Target, a YopX protein domain-containing protein: MREIEYRVWDKIEGEMYIVEEINFTFKTATVIKRKNERALRVYFHTREVKLMQYIGSKDRNDVKIYEDDIIRHHSNKDKTDYIIKWHDASFGFIARPIKEKPGRPHLNQATMLSYEVVGNIYKNPELLRGE

Starting binder, a 76-residue minibinder: SILSIIIAIIKAIIFFLRDVVVKIKIEIKELEESGEDNKEEIKKLKEARDKIEEIINILEKIYNKLKEIQKELEKQ

Computed backbone of the complex, before any changes:
């Protein structure tokens, strides 16, 4: 059974948090700022906060793969990184190549053992410019 | 119903105050990054932010309680 997990990017603080609780009525996430620190609330109904889903797959290092993560084949054989995005037409997450190329890896557990998370679009914007 | 109207007003106030908190957080960040000595203004803004967050917490509790009452009345 797939775990349901979220993380949130707080653009104002420049911090990524793991979500402990979501209130959909008020569009609030309760987060742990750092290990052993007090939980705080972020308001994801604003442009300043981005909520991201765990896609249900882990990379080769047993790291959970989230929406907006950047992944790379461990040997870099594809010569591009991929951004994890929700794709409306497919009703699911896809690995969108940063450099245009035919094809992309399927987001299944067997395939993801050949990939690793190298960053995300918020903390690692330099990866979006290529190379 | 009057109860439904009160609940809707409280929810609207909560969202308004959250937007105010976000604006205060942005102003604090801008002042911190300006390179100018803004310690007193930042302190005042942090105090205002914290007070408004406390009010939000109280209003959320009131909203939740009123929703429980509304749900119980609908069972009858």
């Amino acid at each position: 059974m797939r775990e349901i997990e979220y993380r949130v990017w707080d653009k104002i603080e420049g911090e990524m948090y793991i979500v402990e609780e979501i209130n959909f009525t008020f569009k609030t996430a309760t987060v742990i700022k750092r290990k052993n620190e007090r939980a705080l609330r972020v308001y994801f109904h604003t442009r300043e906060v981005k909520l991201m889903q765990y896609i249900g797959s882990k990379d080769r290092n047993d790291v959970k793969i989230y929406e907006d993560d950047i992944i790379r084949h461990h040997s870099n054989k594809d010569k591009t990184d991929y951004i994890i995005k929700w794709h409306d037409a497919s009703f699911g997450f896809i690995a969108r190549p940063i450099k245009e190329k035919p094809g992309r890896p399927h987001l299944n557990q067997a395939t993801m053992l050949s990939y690793e998370v190298v960053g995300n679009i918020y903390k690692n914007p330099e990866l979006l410019r290529g190379e | 119903s009057i109860l439904s109207i009160i609940i809707a007003i409280i929810k609207a106030i909560i969202f308004f105050l959250r937007d105010v908190v976000v604006k205060i957080k942005i102003e604090i960040k801008e002042l911190e990054e300006s390179g100018e000595d803004n310690k007193e203004e930042i302190k005042k803004l942090k105090e205002a932010r914290d007070k408004i967050e406390e009010i939000i917490n109280i209003l959320e509790k009131i909203y939740n309680k009123l929703k429980e009452i509304q749900k119980e009345l609908e069972k009858q």

The site on the target combines strand residues, including D10, T28, R41 and Y43, with loop residues, including I12, E13, T25, F26, R38, H45 and E48. The binder meets it with two helices. None of these binders has been made or tested, so the structures and outcomes are all computed. Every replacement is made in the binder, and each trial is compared with the running best, initially the starting design.

## Trial 1

What happens with K11→N and E53→M? In helix 1, K11 grazes the target's T25 and F26. In helix 2, E53 hydrogen-bonds to the target's Y43.

Prediction: The variant ranks worse and has no reliable placement on the target. Methionine is a poor substitute for a hydrogen-bonding carboxylate, though either replacement could be responsible.

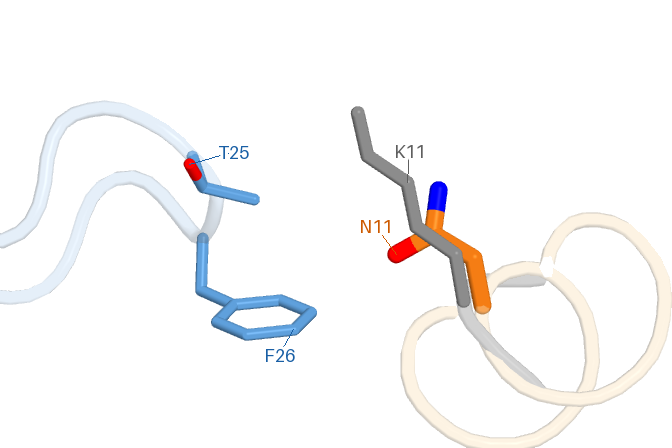
K11→N near the target's T25 and F26, overlaid on the earlier pose, with the old side chain gray, the new one orange and target residues blue. These views use one predicted model apiece and draw its polar contacts as dashes; some don't hold up in repeat predictions, and the text doesn't count them.

## Trial 2

How do E53→I and Y63→M fare together? E53 bonds to the target's Y43, while Y63, in helix 2, rests against the target's T25 and F26.

Prediction: They come out behind, with the binding position uncertain. A hydrogen bond and an aromatic ring go at once, and either loss may matter.

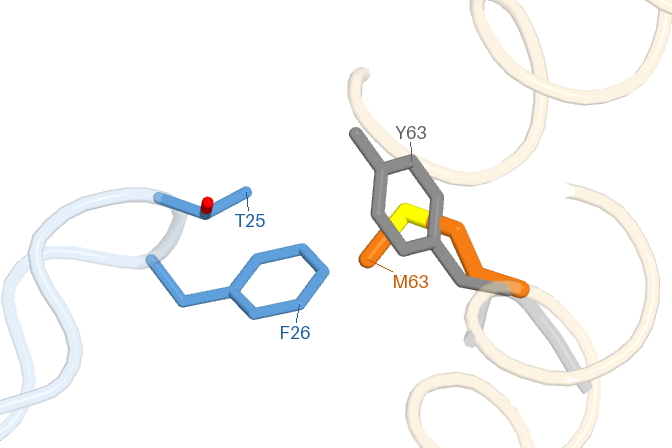
Y63→M beside the target's T25 and F26, overlaid on the earlier pose.

## Trial 3

What does K29→R do? This helix 1 lysine lightly touches the target's I12 and E13.

Prediction: It is predicted to weaken binding, and no clear arrangement emerges. The positive charge is preserved, so the slight original contacts do not explain the result.

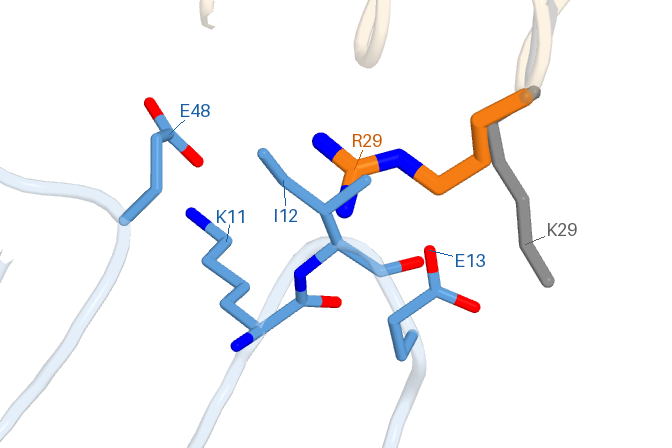
K29→R near the target's I12, E13 and E48, overlaid on the earlier pose.

## Trial 4

What comes of F15→Y? The helix 1 phenylalanine lies against the target's F26 and H45.

Prediction: The design ranks worse, and its placement is doubtful. Only a hydroxyl is added, which may be awkward to accommodate on a rigid ring in this spot.

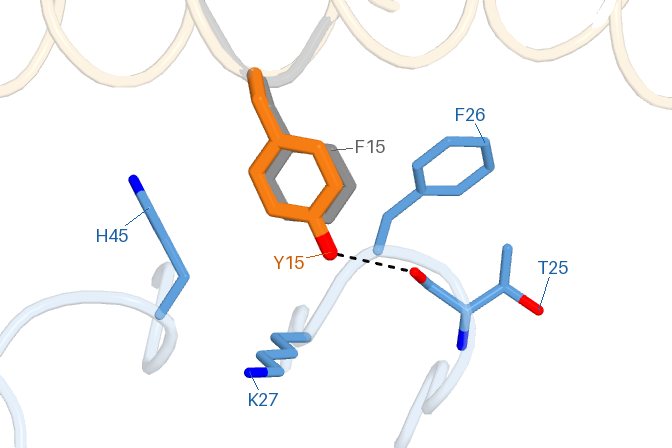
F15→Y with the target's T25, F26, K27 and H45.

## Trial 5

What is the effect of V22→I with E53→M? V22, in helix 1, brushes the target's I12, Y43, T46 and E48, and E53 bonds to that same Y43.

Prediction: Predicted binding is reduced, with no dependable model of the complex. E53→M is shared with trial 1, which casts suspicion on it without clearing the bulkier isoleucine.

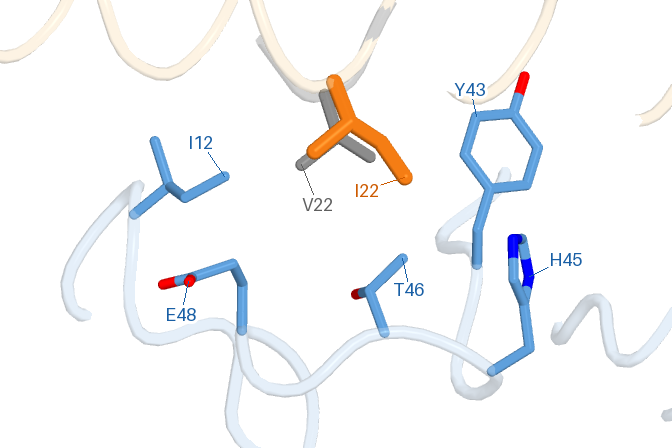
V22→I among the target's I12, Y43, T46 and E48, overlaid on the earlier pose.

## Trial 6

How does the binder respond to E60→A? E60, in helix 2, leans on the target's F26 and forms a salt bridge with the target's R41.

Prediction: It is predicted to bind worse and finds no definite position. Alanine has neither the charge nor the reach of glutamate, so it probably gives up both interactions.

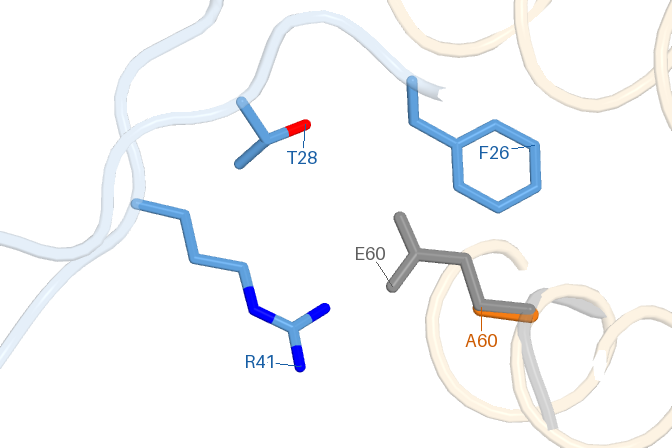
E60→A near the target's F26, T28 and R41, overlaid on the earlier pose.

## Trial 7

What follows from K25→Y? This lysine in helix 1 lies against the target's I12.

Prediction: The variant falls behind, and how it sits is unclear. The target's I12 has acidic neighbours, D10 and E13, so a flexible positive side chain may suit this patch better than a neutral ring.

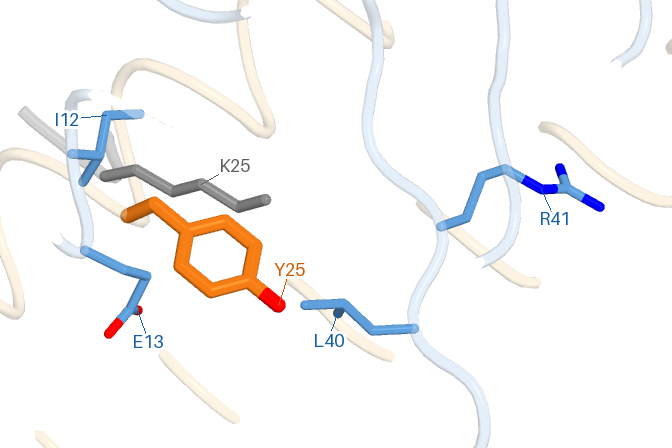
K25→Y with the target's I12, E13, L40 and R41.

## Trial 8

Where do V21→I and Y63→N leave the design? V21, in helix 1, contacts the target's Y43, and Y63 covers the target's T25 and F26.

Prediction: It ranks worse, without a trustworthy docking arrangement. Isoleucine might crowd the target's Y43, or the small, polar asparagine might leave its F26 exposed.

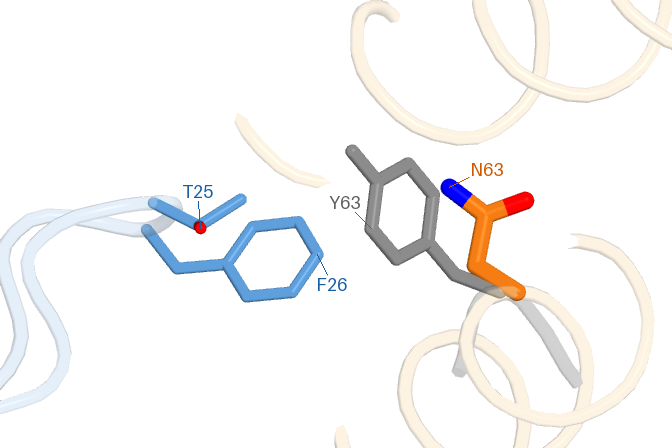
Y63→N beside the target's T25 and F26, overlaid on the earlier pose.

## Trial 9

What about F15→Y, I56→T and Y63→L? On the target, F15 meets F26 and H45, helix 2's I56 skims Y43, and Y63 meets T25 and F26.

Prediction: Binding is predicted to weaken, and the complex is poorly defined. F15→Y already ranks worse alone, so little can be concluded about the other two.

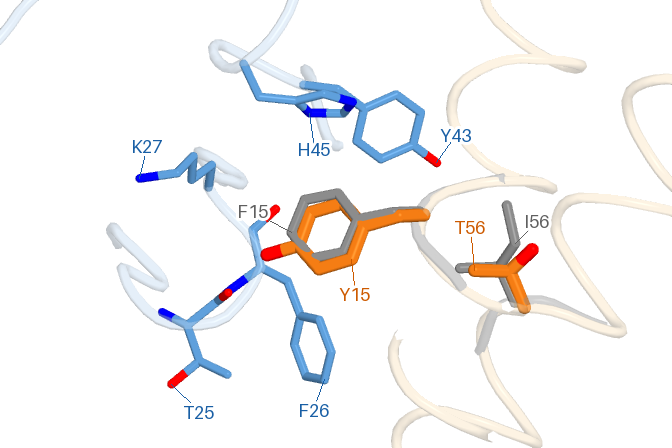
F15→Y and I56→T near the target's F26, Y43 and H45, overlaid on the earlier pose.

## Trial 10

How does E53→H with Y63→F compare? The original residues supply the hydrogen bond to the target's Y43 and the packing against its T25 and F26.

Prediction: The pair comes out behind, with no convincing placement. Phenylalanine keeps the ring, so the lost glutamate is a plausible cause, though the tyrosine hydroxyl could also count.

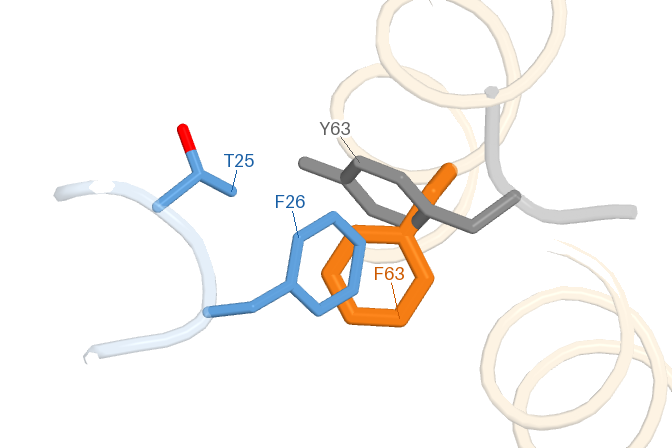
Y63→F with the target's T25 and F26.

## Trial 11

What results from E60→K? The glutamate touches the target's F26 and pairs with its R41.

Prediction: Predicted binding is reduced, and the binder's position is unresolved. Lysine would put a positive charge beside the target's arginine. Together with trial 6, this suggests that the negative charge matters.

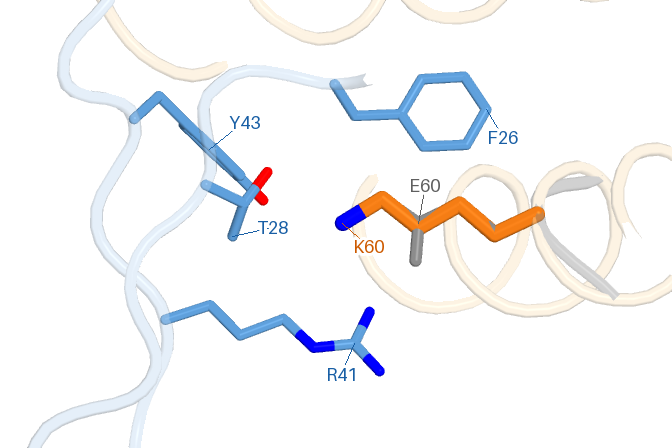
E60→K near the target's F26, R41 and Y43, overlaid on the earlier pose.

## Trial 12

What do F15→I, K29→L and E53→D do together? F15 sits against the target's F26 and H45, K29 just reaches its I12 and E13, and E53 bonds to its Y43.

Prediction: The variant ranks worse and cannot be placed with assurance. Aspartate keeps the charge but may be too short for the hydrogen bond. The lost ring or the lost lysine could equally be to blame.

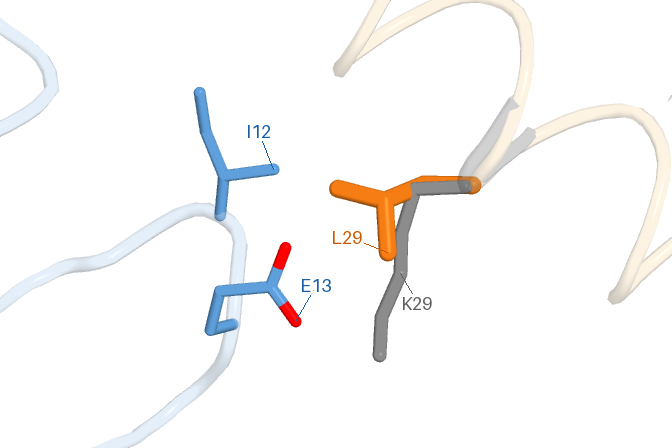
K29→L near the target's I12 and E13, overlaid on the earlier pose.

## Trial 13

What does E53→K do on its own? The glutamate's contact is its hydrogen bond to the target's Y43.

Prediction: The design is predicted to bind worse, with no settled orientation. Lysine cannot accept a hydrogen bond, and every variant lacking E53 has fallen behind, which suggests that glutamate's length and charge suit this spot. The starting design remains the running best.

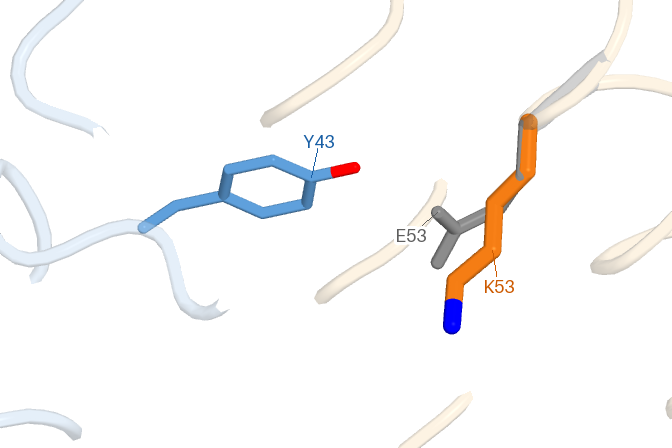
E53→K beside the target's Y43, overlaid on the earlier pose.

## Trial 14

How do F15→R, K25→R and N57→E fare? F15 lies on the target's F26 and H45, K25 lies on its I12, and N57, in helix 2, hydrogen-bonds to its R41.

Prediction: The variant ranks better and becomes the running best, carrying all three forward. R25 keeps the contact with the target's I12 and forms salt bridges with its D10 and E13, and the binder's K29 now pairs with E13 too. R15 only grazes the target's H45, and E57 has no lasting contact. Charge pairing at the acidic patch is a likely reason, although no replacement is tested alone.

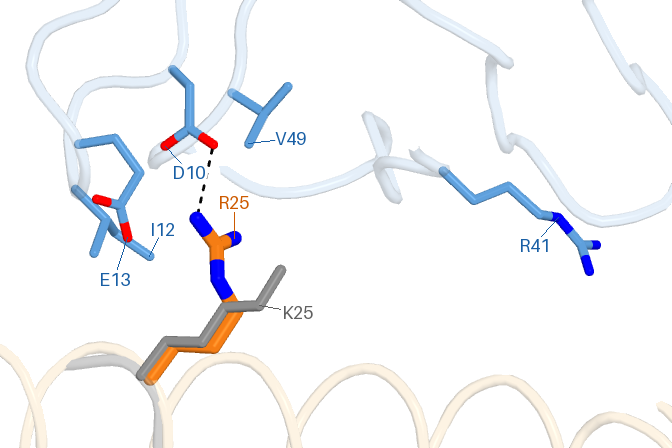
K25→R with the target's D10, I12 and E13.

## Trial 15

What happens with K11→Y and V22→T? In the running best, K11 brushes the target's T25 and V22 rests on the target's E48.

Prediction: Predicted binding is improved, and both replacements join the running best. Y11 hydrogen-bonds to the backbone of the target's T25 and packs against T25 and F26, while the binder's N64 also gains contact with F26. T22 only lightly touches the target's I12, Y43, T46 and E48. Tyrosine's ring and hydroxyl plausibly suit the loop around the target's F26, but threonine's share is unknown.

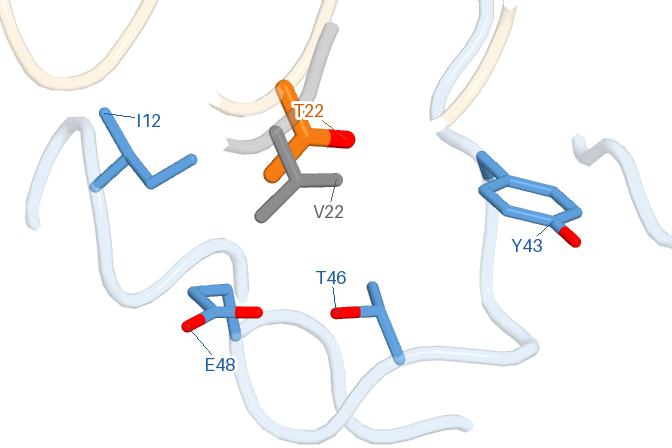
V22→T among the target's I12, Y43, T46 and E48.

## Trial 16

What does the reversal E57→N do? In the current model, E57 forms salt bridges with the target's R38 and R41.

Prediction: Predicted binding is about unchanged, so the running best keeps E57. N57 hydrogen-bonds to the target's R41, and that may serve about as well as the salt bridges. This hints that N57→E is not the main source of the gain in trial 14.

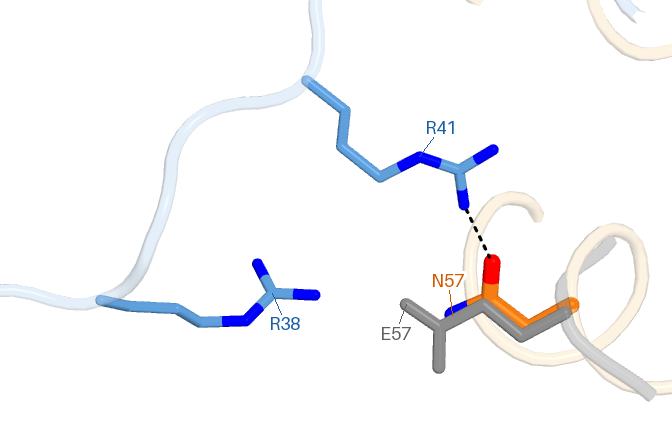
E57→N with the target's R38 and R41.

## Trial 17

What is the effect of R18→Q? R18, in helix 1, now lies against the target's Y43, close to the like charge of the target's R41.

Prediction: It is predicted to strengthen binding and is kept. Q18 hydrogen-bonds to the target's H45 and F26 backbone, and packs against its Y43 and H45. The binder's R15 and D19 gain contacts with H45, and V21 with Y43, although R25 loses its salt bridge to the target's E13. Glutamine probably relieves the repulsion while still offering a polar tip.

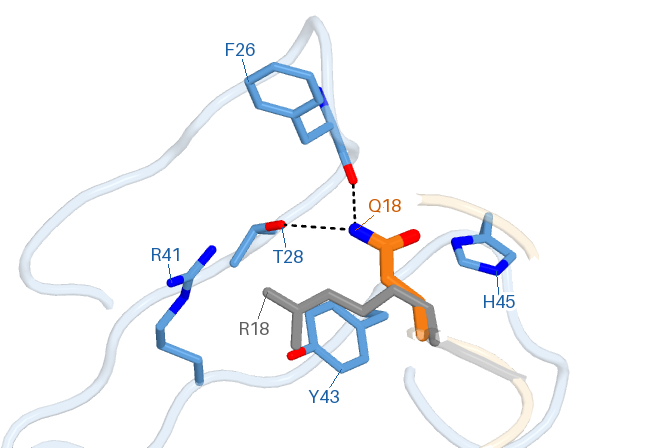
R18→Q with the target's F26, R41, Y43 and H45.

## What the predictions favor

The best design overall comes from trial 17: SILSIIIAIIYAIIRFLQDVVTKIRIEIKELEESGEDNKEEIKKLKEARDKIEEIIEILEKIYNKLKEIQKELEKQ

It carries K11→Y, F15→R, R18→Q, V22→T, K25→R and N57→E. It ranks far better than the start, and its interface is modelled with confidence.

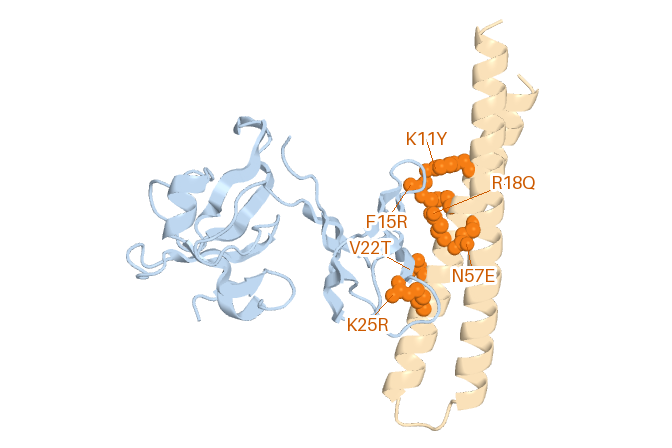
The final complex, with the target pale blue, the binder pale orange and side chains that differ from the start as orange spheres.

Around the target's T25 and F26, the predictions favor aromatic and nonpolar cover, supplied by the binder's Y11, I14 and Y63. At the target's Y43 and H45, they favor neutral, polar Q18, supported by the binder's R15, D19 and V21. The target's D10, I12 and E13 appear to suit long positive side chains, R25 and K29, with the binder's I26 and T22 packing nearby on the target's E48. Opposite the target's R41, the predictions favor glutamate at binder position 60, while position 57 takes glutamate or asparagine.

They disfavor positive charge near the target's R41, at binder positions 18 and 60, as well as alanine at 60, tyrosine at 15 or 25, and arginine at 29. Every variant that replaces the binder's E53 or Y63 ranks worse, so both are safer kept, although Y63 is never changed alone and E53 is not among the final design's main contacts.